# Mutating a nanobody against cold shock protein ScoF

The target is ScoF, a bacterial cold shock protein.

Target sequence: MAEGRIKKLTDKGFGFIDTGRGADMFFHMSNLEGVRFDDLREGQQVSYNPGRGPKGERAENVRPI

The site is a face of β-strands and their neighboring loops, and the binder is a 118-residue nanobody (VHH).

Starting binder sequence: EVQLQASGGGLVQPGGSLRLSCAASGITSSIAVVSWYRQAPGKQREVVATILTDGIIDYQDSVEGRFTISRDMAKNTVYLQMNSLKPEDTAVYFCNADRVYGGYREYWGQGTQVTVSS

The predicted pose of the binder on its target:
């Protein structure tokens, strides 16, 4: 489990988490837990798991903290 | 480095159907999201449908059940099948792509006009 801050939110139901490690982490609202996408704000602190599927580059289990 | 070509617009009667195509060329391997937007005269551009590379799809409420977004990976082409068209669907339709790896970048295609009128 990792932590970061929401850096960017789009009108298409996805955004990016600033991981503090130079590369932003993509997430889609289908992997958002505990809050609606519309209620997120840039700067919101979140926890997440780095994705391991065929793509390997998507945040999973994204939760506000 | 990515170019998008939208096509398939036209004039159709209410209740009719059209199929839009968005062909992608260039360096497309990092494109993760493709969307259709529309803009009616005097209105703000709005997202209509979105498809992710893993097949997750989302629709604007006003078109859900009437429009279907789909993808042909071999042709690098995304389609919007528009059924049961209404006059309020009249707009210029644009395809849009998002690169999410190696830095976020958004790409827009030229619009294609859809007119629903008797």
């Amino acid at each position: 489990m990792a932590e970061g801050r929401i850096k960017k939110l789009t009108d298409k139901g996805f955004g990016f988490i600033d991981t503090g490690r130079g590369a932003d982490m993509f997430f889609h609202m289908s992997n958002l837990e505990g809050v609606r996408f519309d209620d997120l704000r840039e700067g919101q602190q979140v926890s997440y798991n780095p994705g391991r599927g065929p793509k390997g580059e998507r945040a999973e289990n994204v939760r506000p903290i | 480095e990515v170019q998008l070509q939208a096509s398939g617009g036209g004039l159709v009667q209410p209740g009719g159907s059209l199929r839009l195509s968005c062909a992608a060329s260039g360096i497309t391997s990092s494109i993760a999201v493709v969307s259709w937007y529309r803009q009616a005269p005097g209105k703000q551009r709005e997202v209509v449908a979105t498809i992710l590379t893993d097949g997750i799809i989302d629709y604007q409420d006003s078109v859900e059940g009437r429009f279907t977004i789909s993808r042909d990976m071999a042709k690098n082409t995304v389609y919007l099948q528009m059924n049961s068209l209404k006059p309020e669907d009249t707009a210029v339709y644009f395809c849009n792509a998002d690169r999410v790896y190696g830095g976020y970048r958004e790409y827009w295609g030229q619009g294609t006009q859809v007119t629903v009128s008797s």

Numbering runs sequentially along each chain and follows no antibody scheme. The target's strands present an aromatic patch of Phe14, Phe16, Phe26 and His28, bordered by charged residues including Lys8, Asp11, Lys12, Lys55, Glu57 and Arg58. The nanobody meets this surface with its three variable loops, CDR1 to CDR3, and a little of its framework.

Each trial makes one mutation in the incumbent, the best design so far. All structures and binding effects described here are computed, and none has been measured.

## Around the rim of the site

The first trial puts arginine in place of Tyr101, a CDR3 residue that rests against the target's Glu57. Predicted affinity for the target is reduced. The variant cannot be placed reliably on ScoF, so its contacts are unknown. Losing the aromatic ring is one plausible cost, and the tyrosine stays.

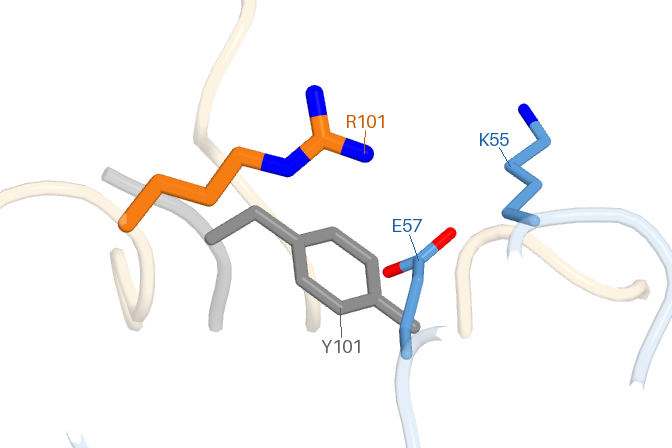
Arginine in place of binder Tyr101, near target Lys55 and Glu57, with the old side chain gray, the new one orange and target residues blue. Here and below, any dashes link polar atoms that lie close in one sampled model; a bond that most other predictions lack is treated as absent in the text.

Next comes isoleucine in place of Thr50, which sits in CDR2 and only grazes the target's Lys12. With this mutation, the binder likely ranks below the incumbent. No trustworthy structure emerges, but a larger, nonpolar side chain may be a poor neighbor for the lysine.

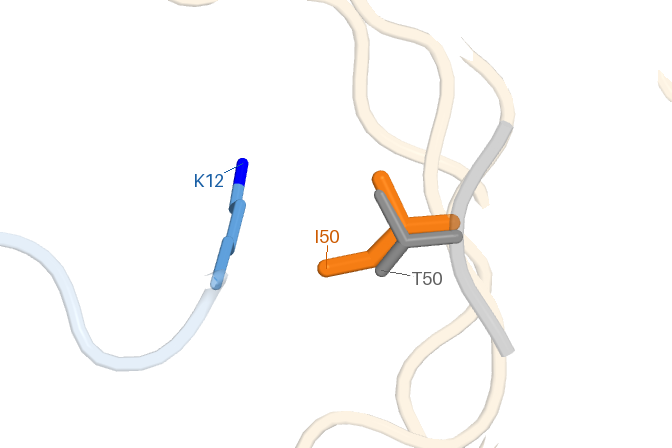
Isoleucine in place of binder Thr50, beside target Lys12.

In CDR1, leucine goes in place of Ser29, which has no consistent contact with the target. This variant is predicted to be a weaker binder. Its placement is uncertain, and the contacts do not explain the loss.

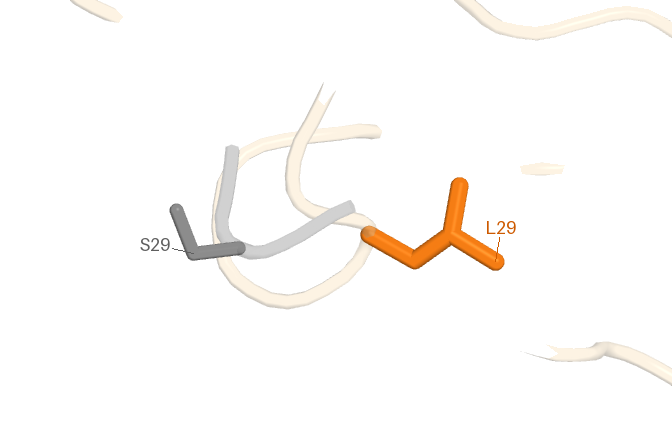
Leucine in place of binder Ser29, with no target residue near enough to draw.

Isoleucine in place of Asp58 changes a CDR2 residue that lies against the target's Met29. We would expect binding to be weaker than the incumbent's. The modelled complex is too uncertain to interpret, though the result suggests that a nearby methionine is not enough to make a hydrophobic replacement useful.

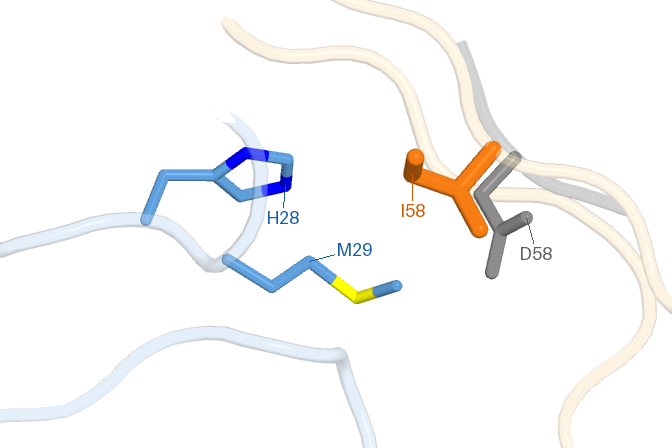
Isoleucine in place of binder Asp58, with target His28 and Met29.

Also in CDR2, methionine goes in place of Ile56, which brushes the target's His28, Ser30 and Arg58. The variant is computed to be a worse binder than the incumbent. It has no well-defined position on the target. Possibly the branched isoleucine supports the loop better than a flexible methionine does.

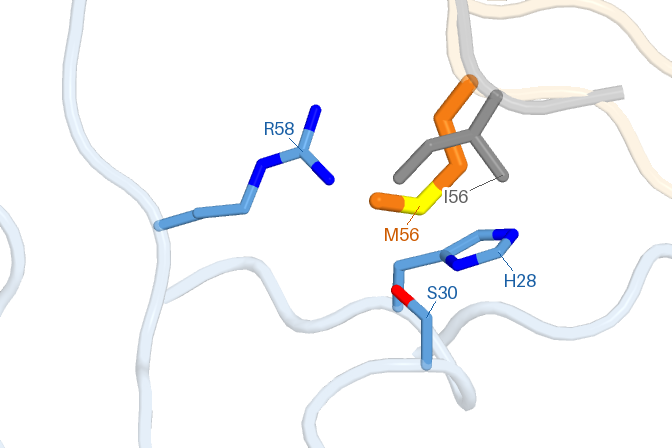
Methionine in place of binder Ile56, with target His28, Ser30 and Arg58.

## The base of CDR3 and the target's Lys12

The next trial puts proline in place of Asn96, which forms a hydrogen bond with the target's Lys12. The binder is now predicted to bind more loosely. Its new contacts cannot be read with confidence. Proline lacks asparagine's polar side chain and also constrains the backbone, and either could account for the loss.

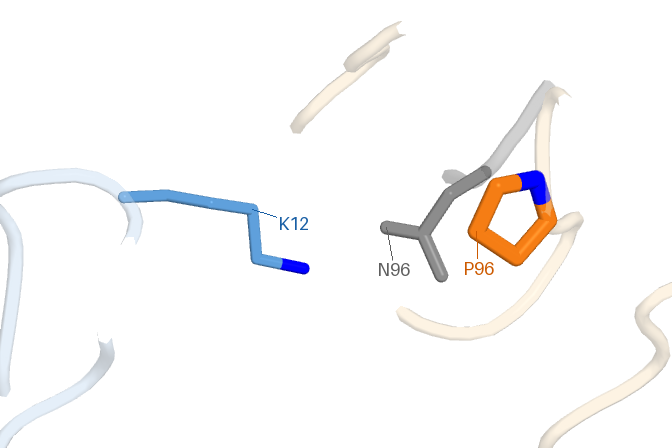
Proline in place of binder Asn96, laid onto the earlier design's pose beside target Lys12.

Asparagine in place of Asp98 alters a residue that forms a salt bridge with the target's Lys12 and leans on its Phe14. Predicted affinity is sharply reduced, and no dependable binding geometry remains. Asparagine has nearly the shape of aspartate but no charge, so the attraction to Lys12 is probably what matters. The starting design is still the incumbent.

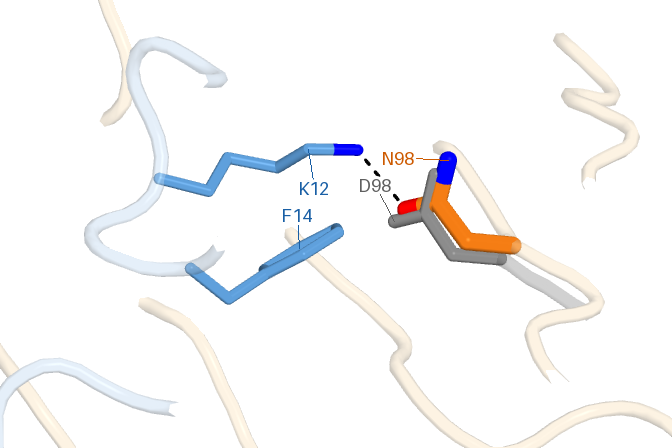
Asparagine in place of binder Asp98, with target Lys12 and Phe14.

## Facing the target's loops

Back in CDR2, threonine goes in place of Asp58, the neighbor of the target's Met29. With this mutation, the binder likely ranks above the incumbent, and Thr58 is carried forward. Threonine touches Met29 just as aspartate does, so the contacts do not explain the gain. Given the isoleucine result, this position may prefer a small side chain that is uncharged but still polar.

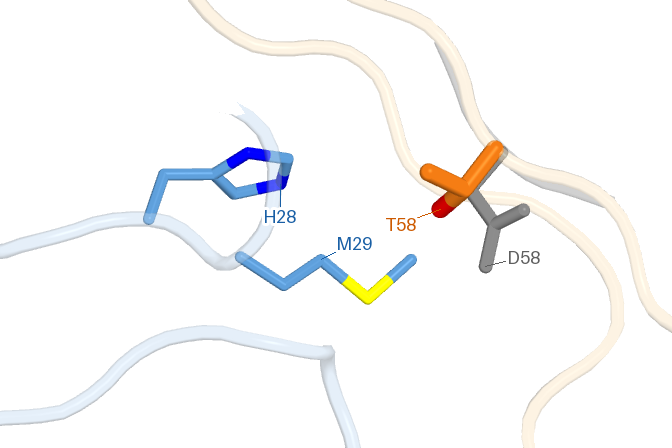
Threonine in place of binder Asp58, with target His28 and Met29.

Aspartate then goes in place of Ala32, a CDR1 residue with no lasting hold on the target. This variant is predicted to be a stronger binder and becomes the incumbent. Asp32 lies against the target's Lys55 and forms a salt bridge with it, while binder Asp98 settles against target Lys12.

Other contacts give way: binder Thr53 leaves target Lys55, and binder Tyr101 loses its contact with target Phe26 and its hydrogen bond to the backbone of target Glu57. The new charge pair apparently outweighs these losses.

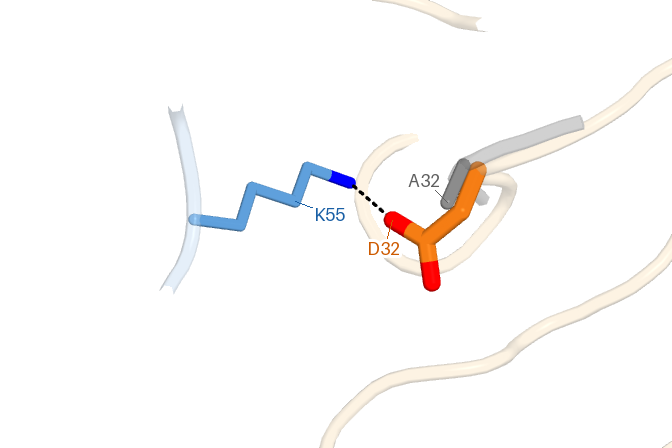
Aspartate in place of binder Ala32, beside target Lys55.

The following trial puts aspartate in place of Tyr101, which now lies along the target's Lys55 and Gly56. We would expect weaker binding than the incumbent's. Asp101 touches only Lys55 and makes no salt bridge with it. Since both a positive and a negative replacement fare worse than tyrosine, the broad ring probably matters more here than charge.

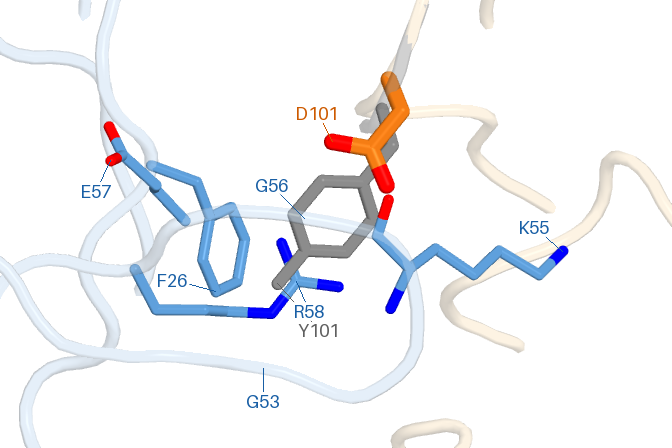
Aspartate in place of binder Tyr101, with target Phe26, Gly53 and Lys55 through Arg58.

Glycine in place of Ser35 removes a small CDR1 side chain that meets the target's Lys12. The variant is modelled as a worse binder than the incumbent. Gly35 keeps no steady contact with the target, although binder Tyr101 regains its hydrogen bond to the backbone of target Glu57. The likely cost is a looser fit around Lys12, perhaps with added backbone flexibility.

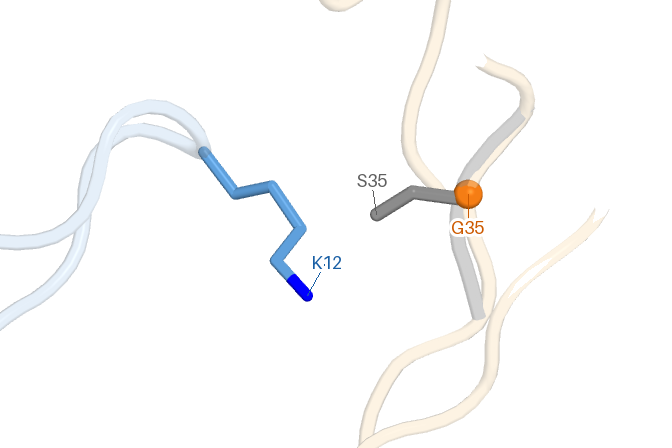
Glycine in place of binder Ser35, beside target Lys12.

## The aromatic patch and its flanking lysines

Here tryptophan goes in place of Tyr101, whose partners in the incumbent are the target's Lys55 and Gly56. The binder is predicted to bind more tightly, and Trp101 joins Thr58 and Asp32 in the incumbent. The tryptophan keeps both partners, reaches the target's Phe26 and Pro54, and forms a hydrogen bond to the backbone of its Glu57. Binder Thr53 also meets target Pro54. The larger ring system seems to span the aromatic patch and the adjacent loop, which fits the poorer results with arginine and aspartate.

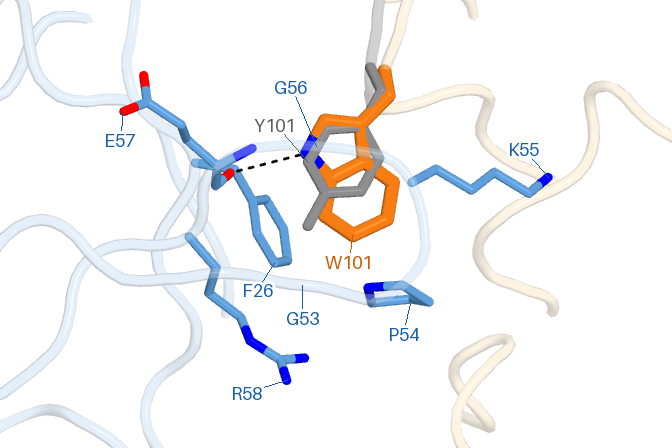
Tryptophan in place of binder Tyr101, with target Phe26 and Gly53 through Arg58.

Further along CDR3, aspartate goes in place of Tyr104, which lies across the target's Lys8, Phe14 and Phe16. Predicted affinity is greatly reduced. Asp104 forms a salt bridge with Lys8 and still touches Phe16, but it loses Phe14. A charge pair must compete with water, and here it appears to be poor compensation for a ring covering hydrophobic surface.

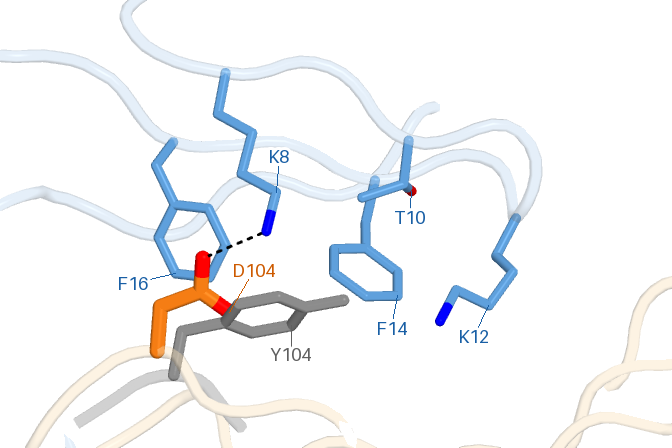
Aspartate in place of binder Tyr104, with target Lys8, Thr10, Lys12, Phe14 and Phe16.

Tryptophan in place of Thr50 revisits the CDR2 position that lightly touches the target's Lys12. With this mutation, the binder likely ranks far below the incumbent. Trp50 presses on Lys12 and forms a hydrogen bond to its backbone, but binder Ser35 and Asp98 no longer fit against that lysine. The backbone of binder Ile31 also loses a hydrogen bond to target Lys55. Together with the isoleucine trial, this suggests that bulk at position 50 disturbs the arrangement around Lys12, even when it brings contacts of its own.

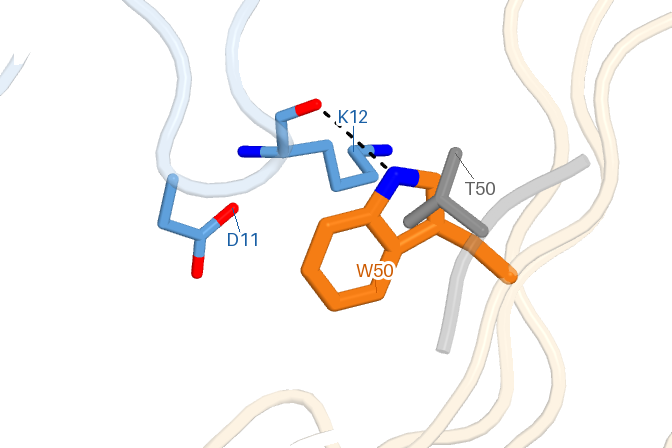
Tryptophan in place of binder Thr50, with target Asp11 and Lys12.

Another CDR2 trial puts tryptophan in place of Asp54, which touches the target's Pro54 and forms a salt bridge with its Arg58. This variant is predicted to be a stronger binder and becomes the incumbent. Binder Trp54 gives up the salt bridge and lies against target Phe26 and Pro54, while binder Ile56 settles onto target His28.

Elsewhere, binder Thr53 leaves target Pro54, binder Val100 leaves target Phe14, and the backbone of binder Ile31 loses its hydrogen bond to target Lys55. Covering the nonpolar phenylalanine and proline rings is probably worth more than all that is surrendered.

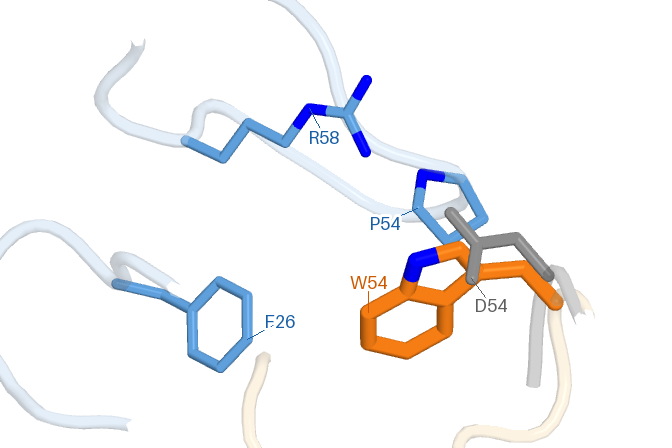
Tryptophan in place of binder Asp54, with target Phe26, Pro54 and Arg58.

Glycine then goes in place of Leu52, a CDR2 residue resting on the target's His28. We would expect binding to be much weaker than the incumbent's. Gly52 makes no persistent contact with the target. The leucine probably supplies important cover for the histidine ring, and glycine may also loosen the loop.

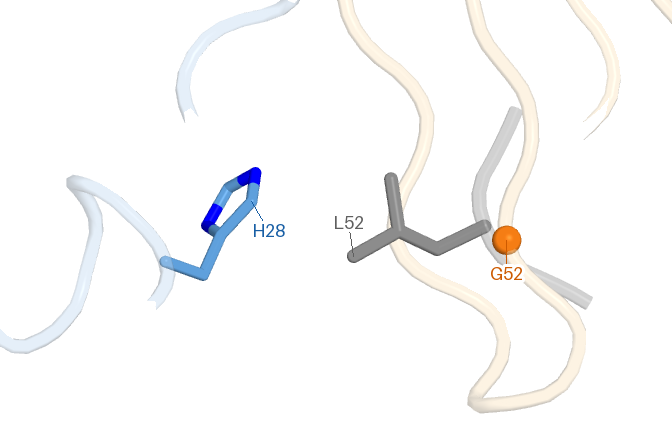
Glycine in place of binder Leu52, beside target His28.

Phenylalanine in place of Asp32 changes the CDR1 residue that lies against the target's Lys55 and pairs with its charge. The variant is computed to be a far worse binder than the incumbent. Phe32 finds no stable partner on the target. Aspartate outperforms both alanine and phenylalanine here, which points to the salt bridge as the useful feature.

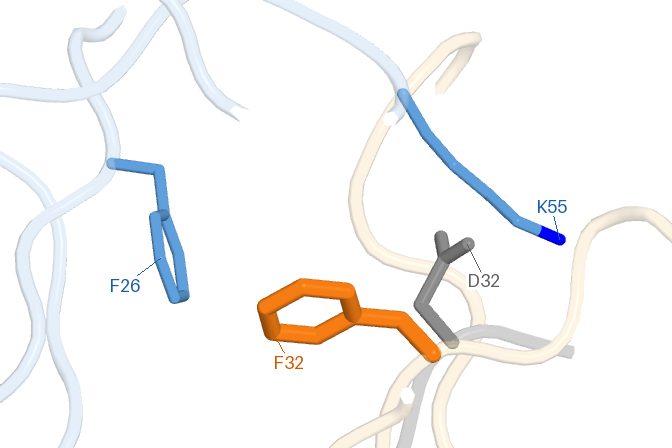
Phenylalanine in place of binder Asp32, with target Phe26 and Lys55.

## The interface as a whole

The best design carries aspartate in place of Ala32, tryptophan in place of Asp54, threonine in place of Asp58 and tryptophan in place of Tyr101. It is predicted to bind far better than the starting design, and its interface is modelled with confidence.

Final binder sequence: EVQLQASGGGLVQPGGSLRLSCAASGITSSIDVVSWYRQAPGKQREVVATILTWGIITYQDSVEGRFTISRDMAKNTVYLQMNSLKPEDTAVYFCNADRVWGGYREYWGQGTQVTVSS

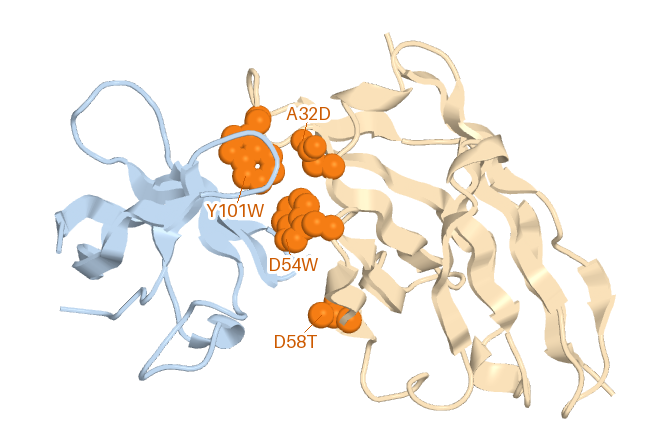
The final complex, with the target pale blue, the binder pale orange and the side chains that differ from the start as orange spheres.

The predictions favor a binder that covers ScoF's aromatic patch with aromatic and aliphatic side chains. Binder Trp54 and Trp101 meet target Phe26 and Pro54, binder Tyr104 covers target Phe14 and Phe16, and binder Leu52 rests on target His28. The binder's Val33 and Val100 also touch the patch, though no trial tests them.

Around the patch, the predictions favor acidic side chains at particular places: binder Asp32 for target Lys55, and binder Asp98 for target Lys12. That second lysine is also met by the binder's Ser35 and Asn96, both best kept, and by its untested Tyr37 and Glu106. Threonine is the best of the residues tried at binder positions 50 and 58, although neither is a steady contact in the final complex.

The predictions disfavor bulk at binder position 50, charged residues in place of the rings at 101 and 104, loss of the negative charge at 32 or 98, glycine at 35 or 52, and proline at 96. They also count against leucine at 29, methionine at 56 and isoleucine at 58, for less certain reasons. Overall, they favor large rings where these reach the target's nonpolar surface, and small polar or acidic side chains where these fit closely around its lysines.